Student: Which surface of the target does this nanobody cover? The target is a bacterial peptidyl-prolyl cis-trans isomerase.

Target sequence: MVDQATQGLTNEGLQIETTTEGTGVAAIVGDTVLVHYTGKLDDGTVFDSSVENGRSPIEFTLGQNKVIKGWEQGIVGMKVGEKRHLVIPPALAYGAAGLGSVPPNATLNFDVELVEVVAPSDAAATPPSK

Starting nanobody: QVQLQESGGGLVQAGGSLRLSCAASGITSDVYYVAWYRQTPGKQRERIAIINLDGSIDYVDSVKGRFTISRDDAKNTMYLQMNSLIPEDTAVYYCNLALNYVSPDSVFWGRGTQVTVSS

Predicted starting complex, target first:
């Protein structure tokens, strides 16, 4: 049994919508995952994408603060092949400062796909047997 | 490890020109954007020029037509050509780049270089 990520609106203002269901075991904290994404501002401007121009999915370990907070919260519970739309408030992204093409106080709209779990968490593993 | 080093700042008379350079080392993947920021004492940093992931370039209105951002990927160096300088351009100038928009640890800043424009 694996807890699913909350769908809908979280207490911190993250909106999560599953747009394509995945299969298998849900990703948990400690898993190293590969994620494809496209990020847009509210006006539709694409500011980042892993699927355009031959780019690759991003690899990171959930729960290690390697990605913005909205991703940490929004990707836990995804199954391989699942797609989500994430609406990330500024407090879970780049806040009042902004970054690059992301203006101050911007809400970020991400479409994400869990491509693969490349290294499952140790918390889910049985100790090595011979 | 990514490190950024600005150079080319200094004192210049109004109407003059400067070219800032930002040398990057330790880059092992494609860069998602490169940008110049500036900051005057007591104010927040302002992004004044950016080359976006798709290659598009944006400037704030106060520098349009006077400043030109460019990059030389073979040298891992970004430039800011600053023409028709005015005293209001006096600031510390920082180069900035990110390897993506989703990983805060992939965002890098230089130490800054002072530009002073005398009237």
């Amino acid at each position: 049994m694996v807890d699913q990520a909350t769908q809908g609106l979280t207490n911190e203002g993250l909106q999560i919508e599953t747009t394509t269901e995945g299969t298998g075991v849900a990703a948990i904290v400690g898993d190293t995952v590969l994620v494809h994404y496209t990020g847009k501002l509210d006006d539709g401007t694409v500011f980042d994408s892993s699927v355009e121009n031959g780019r690759s999915p991003i690899e990171f370990t959930l729960g290690q603060n390697k990605v913005i907070k909205g991703w940490e919260q929004g990707i836990v519970g995804m199954k391989v092949g699942e797609k989500r739309h994430l609406v990330i408030p500024p407090a879970l992204a780049y806040g009042a400062a902004g970054l690059g093409s992301v203006p101050p106080n911007a809400t970020l709209n991400f479409d994400v796909e869990l491509v693969e779990v490349v290294a499952p968490s140790d918390a889910a593993a049985t100790p090595p047997s011979k | 490890q990514v490190q950024l080093q600005e150079s080319g700042g200094g004192l210049v008379q109004a109407g003059g020109s400067l070219r800032l350079s930002c040398a990057a080392s330790g880059i092992t993947s494609d860069v998602y954007y490169v940008a110049w920021y500036r900051q005057t004492p007591g104010k927040q940093r302002e992004r004044i020029a950016i080359i976006n992931l798709d290659g598009s370039i944006d400037y704030v209105d106060s520098v349009k037509g006077r400043f030109t951002i460019s990059r030389d990927d073979a040298k891992n160096t970004m430039y800011l050509q600053m023409n028709s300088l005015i005293p209001e351009d006096t600031a510390v100038y920082y180069c900035n780049l990110a390897l993506n928009y989703v990983s805060p640890d992939s965002v890098f800043w230089g130490r800054g270089t002072q530009v002073t424009v005398s009237s």

Tutor: It covers a pocket formed by the target's Tyr37, Phe47, Trp71 and Phe110, bordered by Asp48, Arg55 and the loops at Lys66 to Ile68 and Leu99 to Val102. Numbering runs sequentially along each chain, not by an antibody scheme. All structures and binding effects here come from computation, not measurement. Each step is compared with the reference, the best design so far.

Student: What does Y101R do? The binder's Tyr101, in CDR3, lies against the target's Phe47, Asp48, Leu99, Gly100 and Val102 and hydrogen-bonds to its Ser101.

Tutor: Predicted affinity decreases sharply, and no reliable pose emerges. A flexible, charged chain probably cannot replace an aromatic ring among these largely nonpolar neighbours.

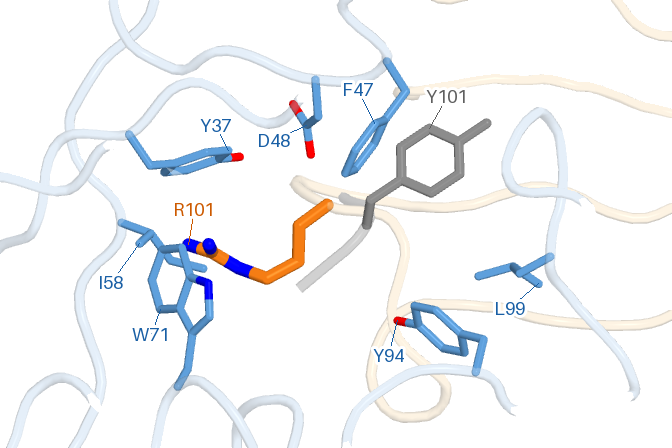
Y101R overlaid on the reference pose near the target's Phe47, Asp48 and Tyr94, with the old side chain gray, the new one orange and target residues blue. Only one of the repeated predictions is pictured each time, with dashes for its possible hydrogen bonds; the description keeps to bonds found in a majority of the models.

Student: And N52Q+D105Q? Asn52 in CDR2 hydrogen-bonds to the target's Ser101, while Asp105 in CDR3 grazes its Lys66.

Tutor: This variant is far less likely to bind, by the model, and its placement is uncertain. A longer amide might spoil the Ser101 bond, but the two edits cannot be separated.

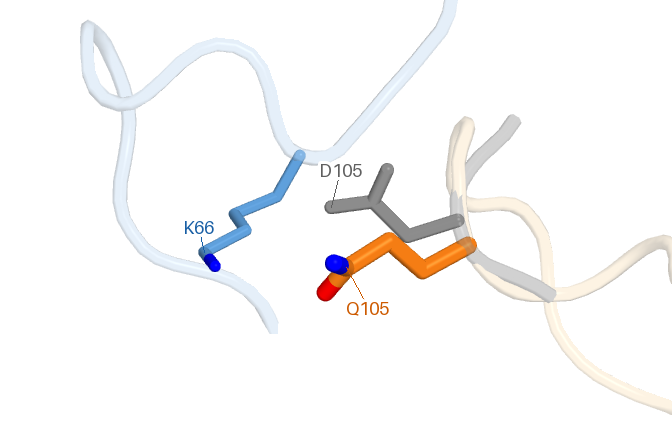
D105Q overlaid on the reference pose beside the target's Lys66.

Student: What about S103P+P104V? Ser103 hydrogen-bonds to the backbone of the target's Lys66, and Pro104 rests on its Val67.

Tutor: There is a large decrease in predicted affinity, with no trustworthy pose. Proline restricts the backbone, so shifting it by one position may reshape CDR3.

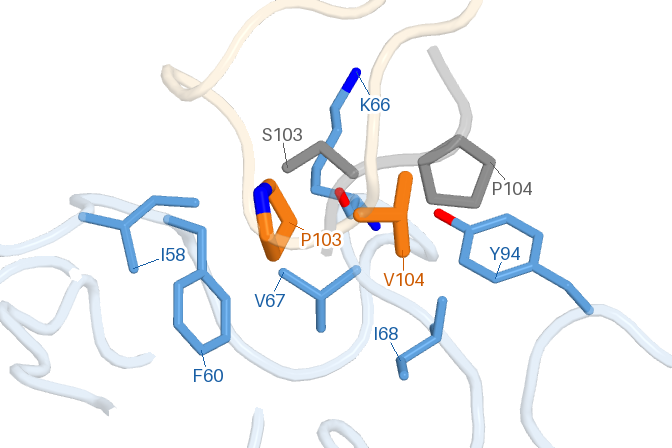
S103P+P104V overlaid on the reference pose near the target's Lys66, Val67 and Ile68.

Student: How does L53Y fare? Leu53 in CDR2 has no consistent contact with the target.

Tutor: Predicted affinity increases, and this becomes the reference. The new tyrosine only brushes the target's Asn53, but the binder's Val102 gains contacts with the target's Ile58 and Val67. The benefit may be indirect, through better seating of CDR3.

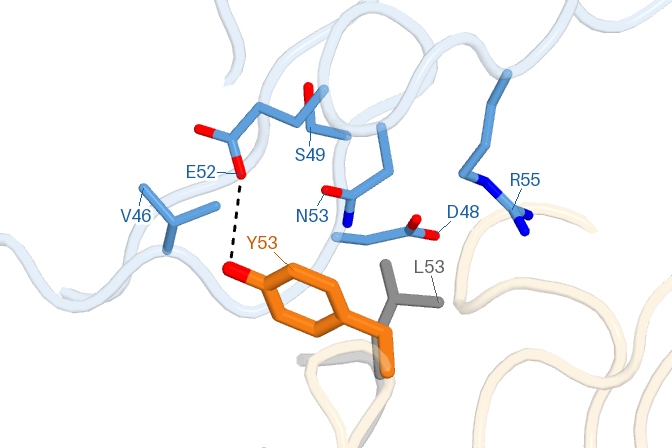
L53Y near the target's Asp48, Glu52 and Asn53.

Student: With Tyr53 in place, what of Y33K+L99S? Tyr33 in CDR1 leans on the target's Gly100, and the binder's Leu99 hydrogen-bonds through its backbone to the target's Arg55.

Tutor: By the model, the pair is much less likely to bind. Ser99 keeps that bond and Lys33 makes one to the target's Phe47 backbone. Despite some other gains, the binder's Tyr32 loses the target's Asp48 and Arg55, and its Ile50 loses Gly100. New polar contacts may not repay lost packing, though either edit could be responsible.

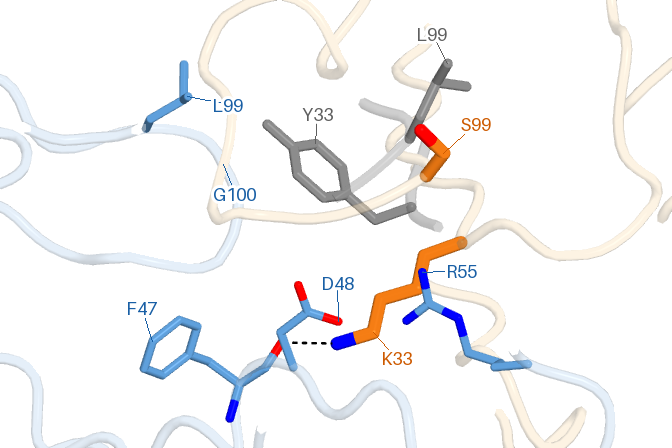
Y33K+L99S with the target's Phe47, Arg55 and Gly100.

Student: And Y32R+Y33W? Tyr32 sits against the target's Phe47, Asp48 and Arg55 and hydrogen-bonds to its Ser49 backbone, while Tyr33 touches its Gly100.

Tutor: Predicted affinity decreases. Arg32 forms a salt bridge with the target's Asp48 but also lies close to its positive Arg55, and Trp33 covers its Leu99 and Gly100. Repulsion may offset the salt bridge, or tryptophan may be too bulky.

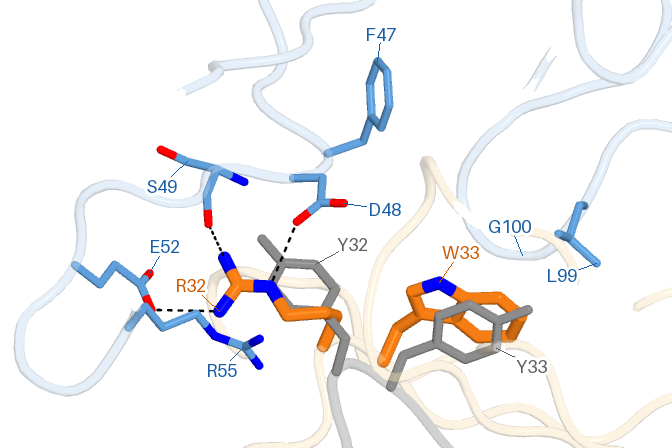
Y32R+Y33W with the target's Asp48, Arg55, Leu99 and Gly100.

Student: What if Tyr33, still against the target's Gly100, changes alone, as Y33V?

Tutor: The design is more likely to bind, by the model, so Val33 joins Tyr53 in the reference. Valine only skims the target's Ser101, but the binder's Val31 now meets Arg55, and its Tyr53 meets Val46 and Phe47. The binder's Tyr32 gives up the target's Asp48 and Arg55, and Tyr101 stops packing against Asp48. A smaller side chain seems to let the loops settle differently.

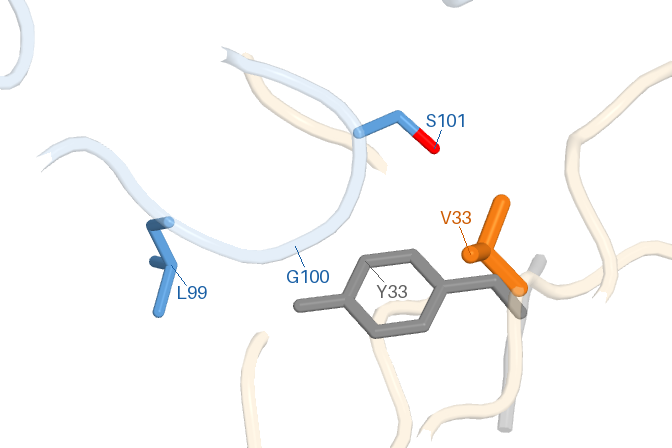
Y33V beside the target's Leu99, Gly100 and Ser101.

Student: What does D105G do? Asp105 has only that faint contact with the target's Lys66.

Tutor: Predicted affinity is essentially unchanged, and the reference keeps Asp105. Glycine makes no lasting contact, so the aspartate apparently contributes little. That casts suspicion on N52Q in the earlier pair, without proving it.

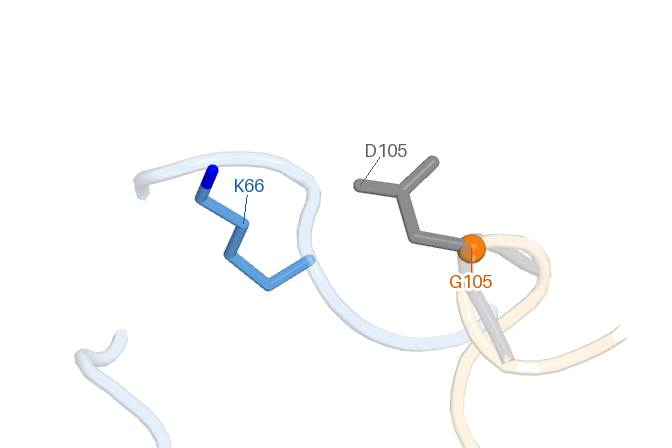
D105G beside the target's Lys66.

Student: How about Y53M+S103A? Tyr53 now spreads over the target's Val46 to Ser49 and Glu52, hydrogen-bonding to the Ser49 backbone. Ser103 still bonds to the target's Lys66 backbone.

Tutor: Predicted affinity increases, and both edits enter the reference. Met53 rests on the target's Asp48, while Ala103 lightly touches its Ile58, Lys66 and Val67. Alanine may suit that partly nonpolar edge, but the thinner contacts do not explain the gain, and neither edit can be credited alone.

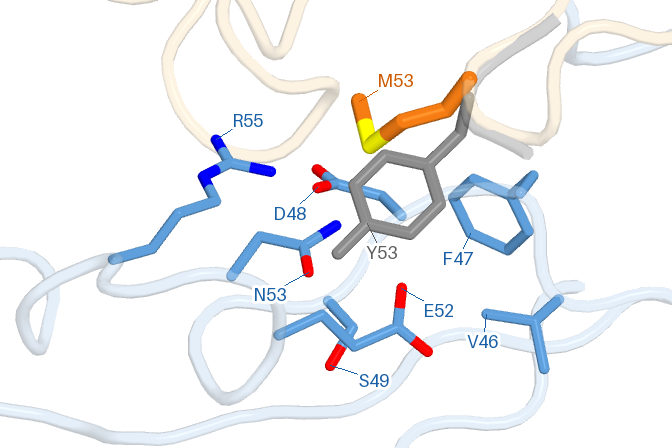
Y53M near the target's Phe47, Asp48 and Ser49.

Student: And Y101N? Tyr101 contacts the target's Phe47 and its Leu99 to Val102 loop, with bonds from its own backbone to the target's Asp48 and Tyr94.

Tutor: That makes the design far less likely to bind, by the model. Asn101 keeps those backbone bonds, touches the target's Phe47 and Asp48 and bonds to the Phe47 backbone, but leaves the loop. The binder's Arg47 also loses packing on the target's Gly100, and its Val102 on Ile58. The ring's reach across to the loop appears to matter.

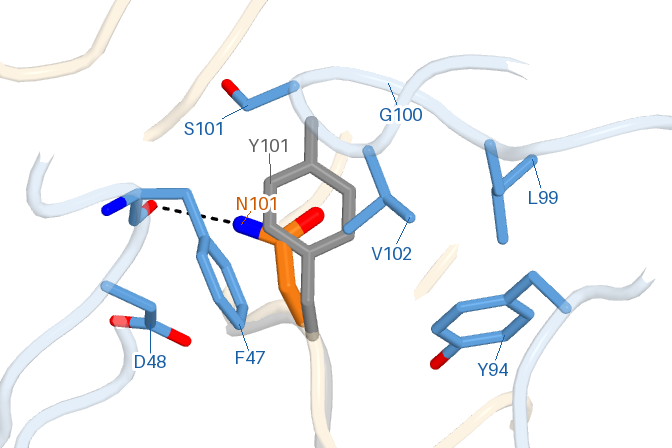
Y101N with the target's Phe47, Asp48, Tyr94 and Leu99 to Val102.

Student: What happens with N100V+V102L? Asn100 grazes the target's Tyr37, Asp48, Arg55 and Ile58. The binder's Val102 nestles among the target's Tyr37, Ile58, Val67, Trp71 and Phe110, pairing backbone to backbone with its Ile68.

Tutor: Predicted affinity decreases steeply, and the pose is unresolved. Leucine may overfill the pocket, or valine at 100 may disturb the loop.

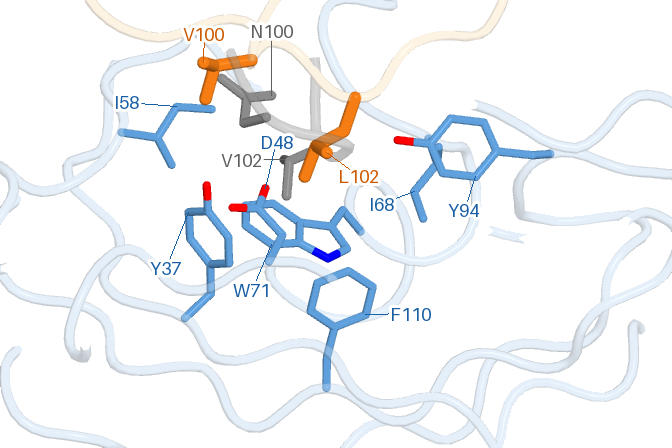
N100V+V102L overlaid on the reference pose among the target's Tyr37, Ile58, Trp71 and Phe110.

Student: And I50S+Y101R? Ile50 in CDR2 lies on the target's Gly100 and Ser101, and Tyr101 spans from that loop to its Phe47.

Tutor: Again the model finds binding much less likely, with no dependable pose. Y101R alone did this in the starting design, so it could account for the result, leaving the effect of I50S unknown.

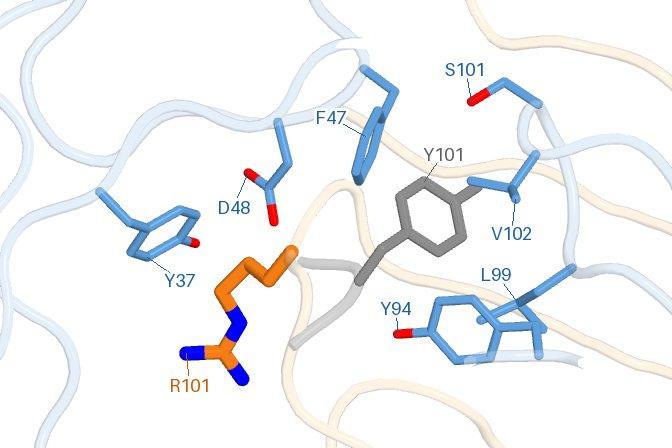
Y101R overlaid on the reference pose near the target's Phe47, Tyr94 and Leu99.

Student: What about I50V+V102I? Ile50 covers the target's Gly100 and Ser101, and the binder's Val102 occupies the pocket by Trp71.

Tutor: The decrease in predicted affinity is large. Ile102 keeps all of valine's contacts, while Val50 hardly reaches the target's loop. Weaker packing there, crowding in the pocket, or both could be the cause.

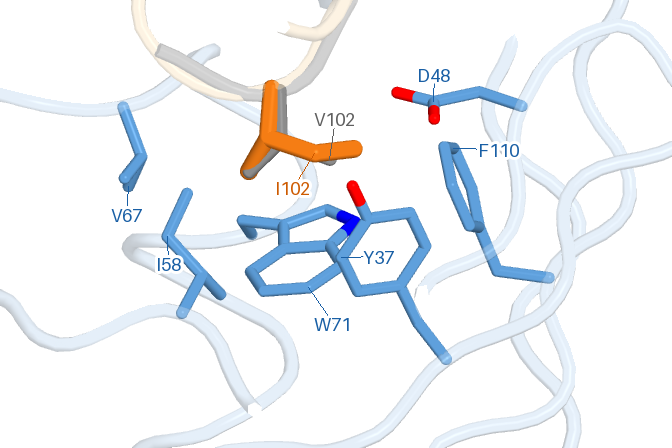
V102I among the target's Tyr37, Ile58, Val67, Trp71 and Phe110.

Student: How does L99R fare? The binder's Leu99 meets the target's Arg55 through a backbone hydrogen bond.

Tutor: By the model, it is far less likely to bind. The bond survives, and the binder's Asp105 even gains a salt bridge with the target's Lys66, so the contacts do not explain the loss. Since the variant with serine here also fared badly, leucine may support the shape of CDR3.

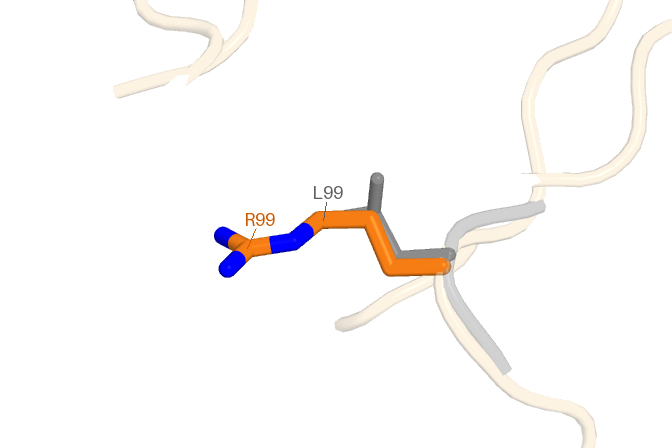
L99R, with no target residue near enough to be drawn.

Student: And V33I+Y101I? Val33 skims the target's Ser101, and Tyr101 lies between its Phe47 and the Leu99 to Val102 loop.

Tutor: Predicted affinity decreases greatly, without a credible pose. Isoleucine lacks tyrosine's flat ring and hydroxyl, a plausible cause given the other replacements at 101, though V33I may contribute.

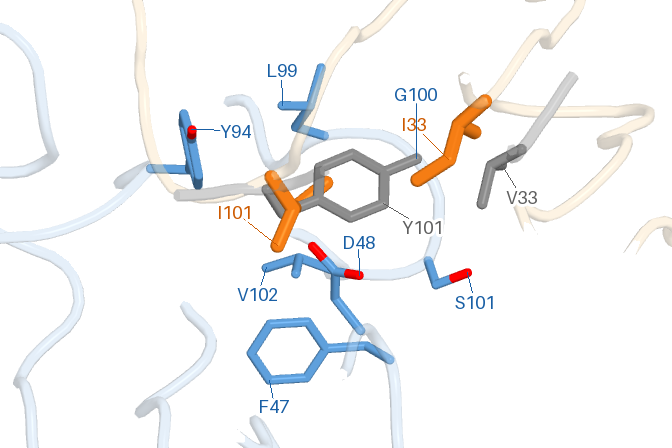
V33I+Y101I overlaid on the reference pose near the target's Phe47, Leu99, Gly100 and Ser101.

Student: Which design comes out best overall?

Tutor: The one carrying Y33V+L53M+S103A. Its predicted affinity is far above that of the start, and its interface is modelled with confidence.

Final nanobody: QVQLQESGGGLVQAGGSLRLSCAASGITSDVYVVAWYRQTPGKQRERIAIINMDGSIDYVDSVKGRFTISRDDAKNTMYLQMNSLIPEDTAVYYCNLALNYVAPDSVFWGRGTQVTVSS

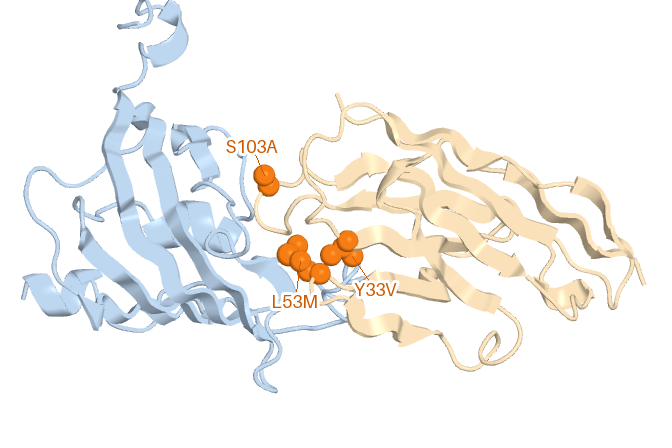
The whole final complex, with the target pale blue, the binder pale orange and the side chains changed by Y33V+L53M+S103A as orange spheres.

Student: So what does this target want from a binder?

Tutor: The predictions favor a CDR3 with tyrosine at 101, reaching from the target's Phe47 to its Leu99 to Val102 loop, and a compact valine at 102 in the pocket by Trp71. Backbone hydrogen bonds to the target's Asp48, Arg55, Ile68 and Tyr94 hold that stretch in place. The binder's Tyr37, Arg47, Ile50 and Asn52 engage the target's Gly100 and Ser101, and its Pro104 rests on Val67, though none of these was varied alone.

At the binder's edges, the predictions favor a small nonpolar valine at 33, methionine at 53 together with alanine at 103, and keeping leucine at 99, while 105 tolerates glycine. They argue against replacing Tyr101 or putting arginine at 99. Less certainly, since these edits came in pairs, they also argue against enlarging Val102, shrinking Ile50, moving the proline or placing a positive charge beside the target's Arg55.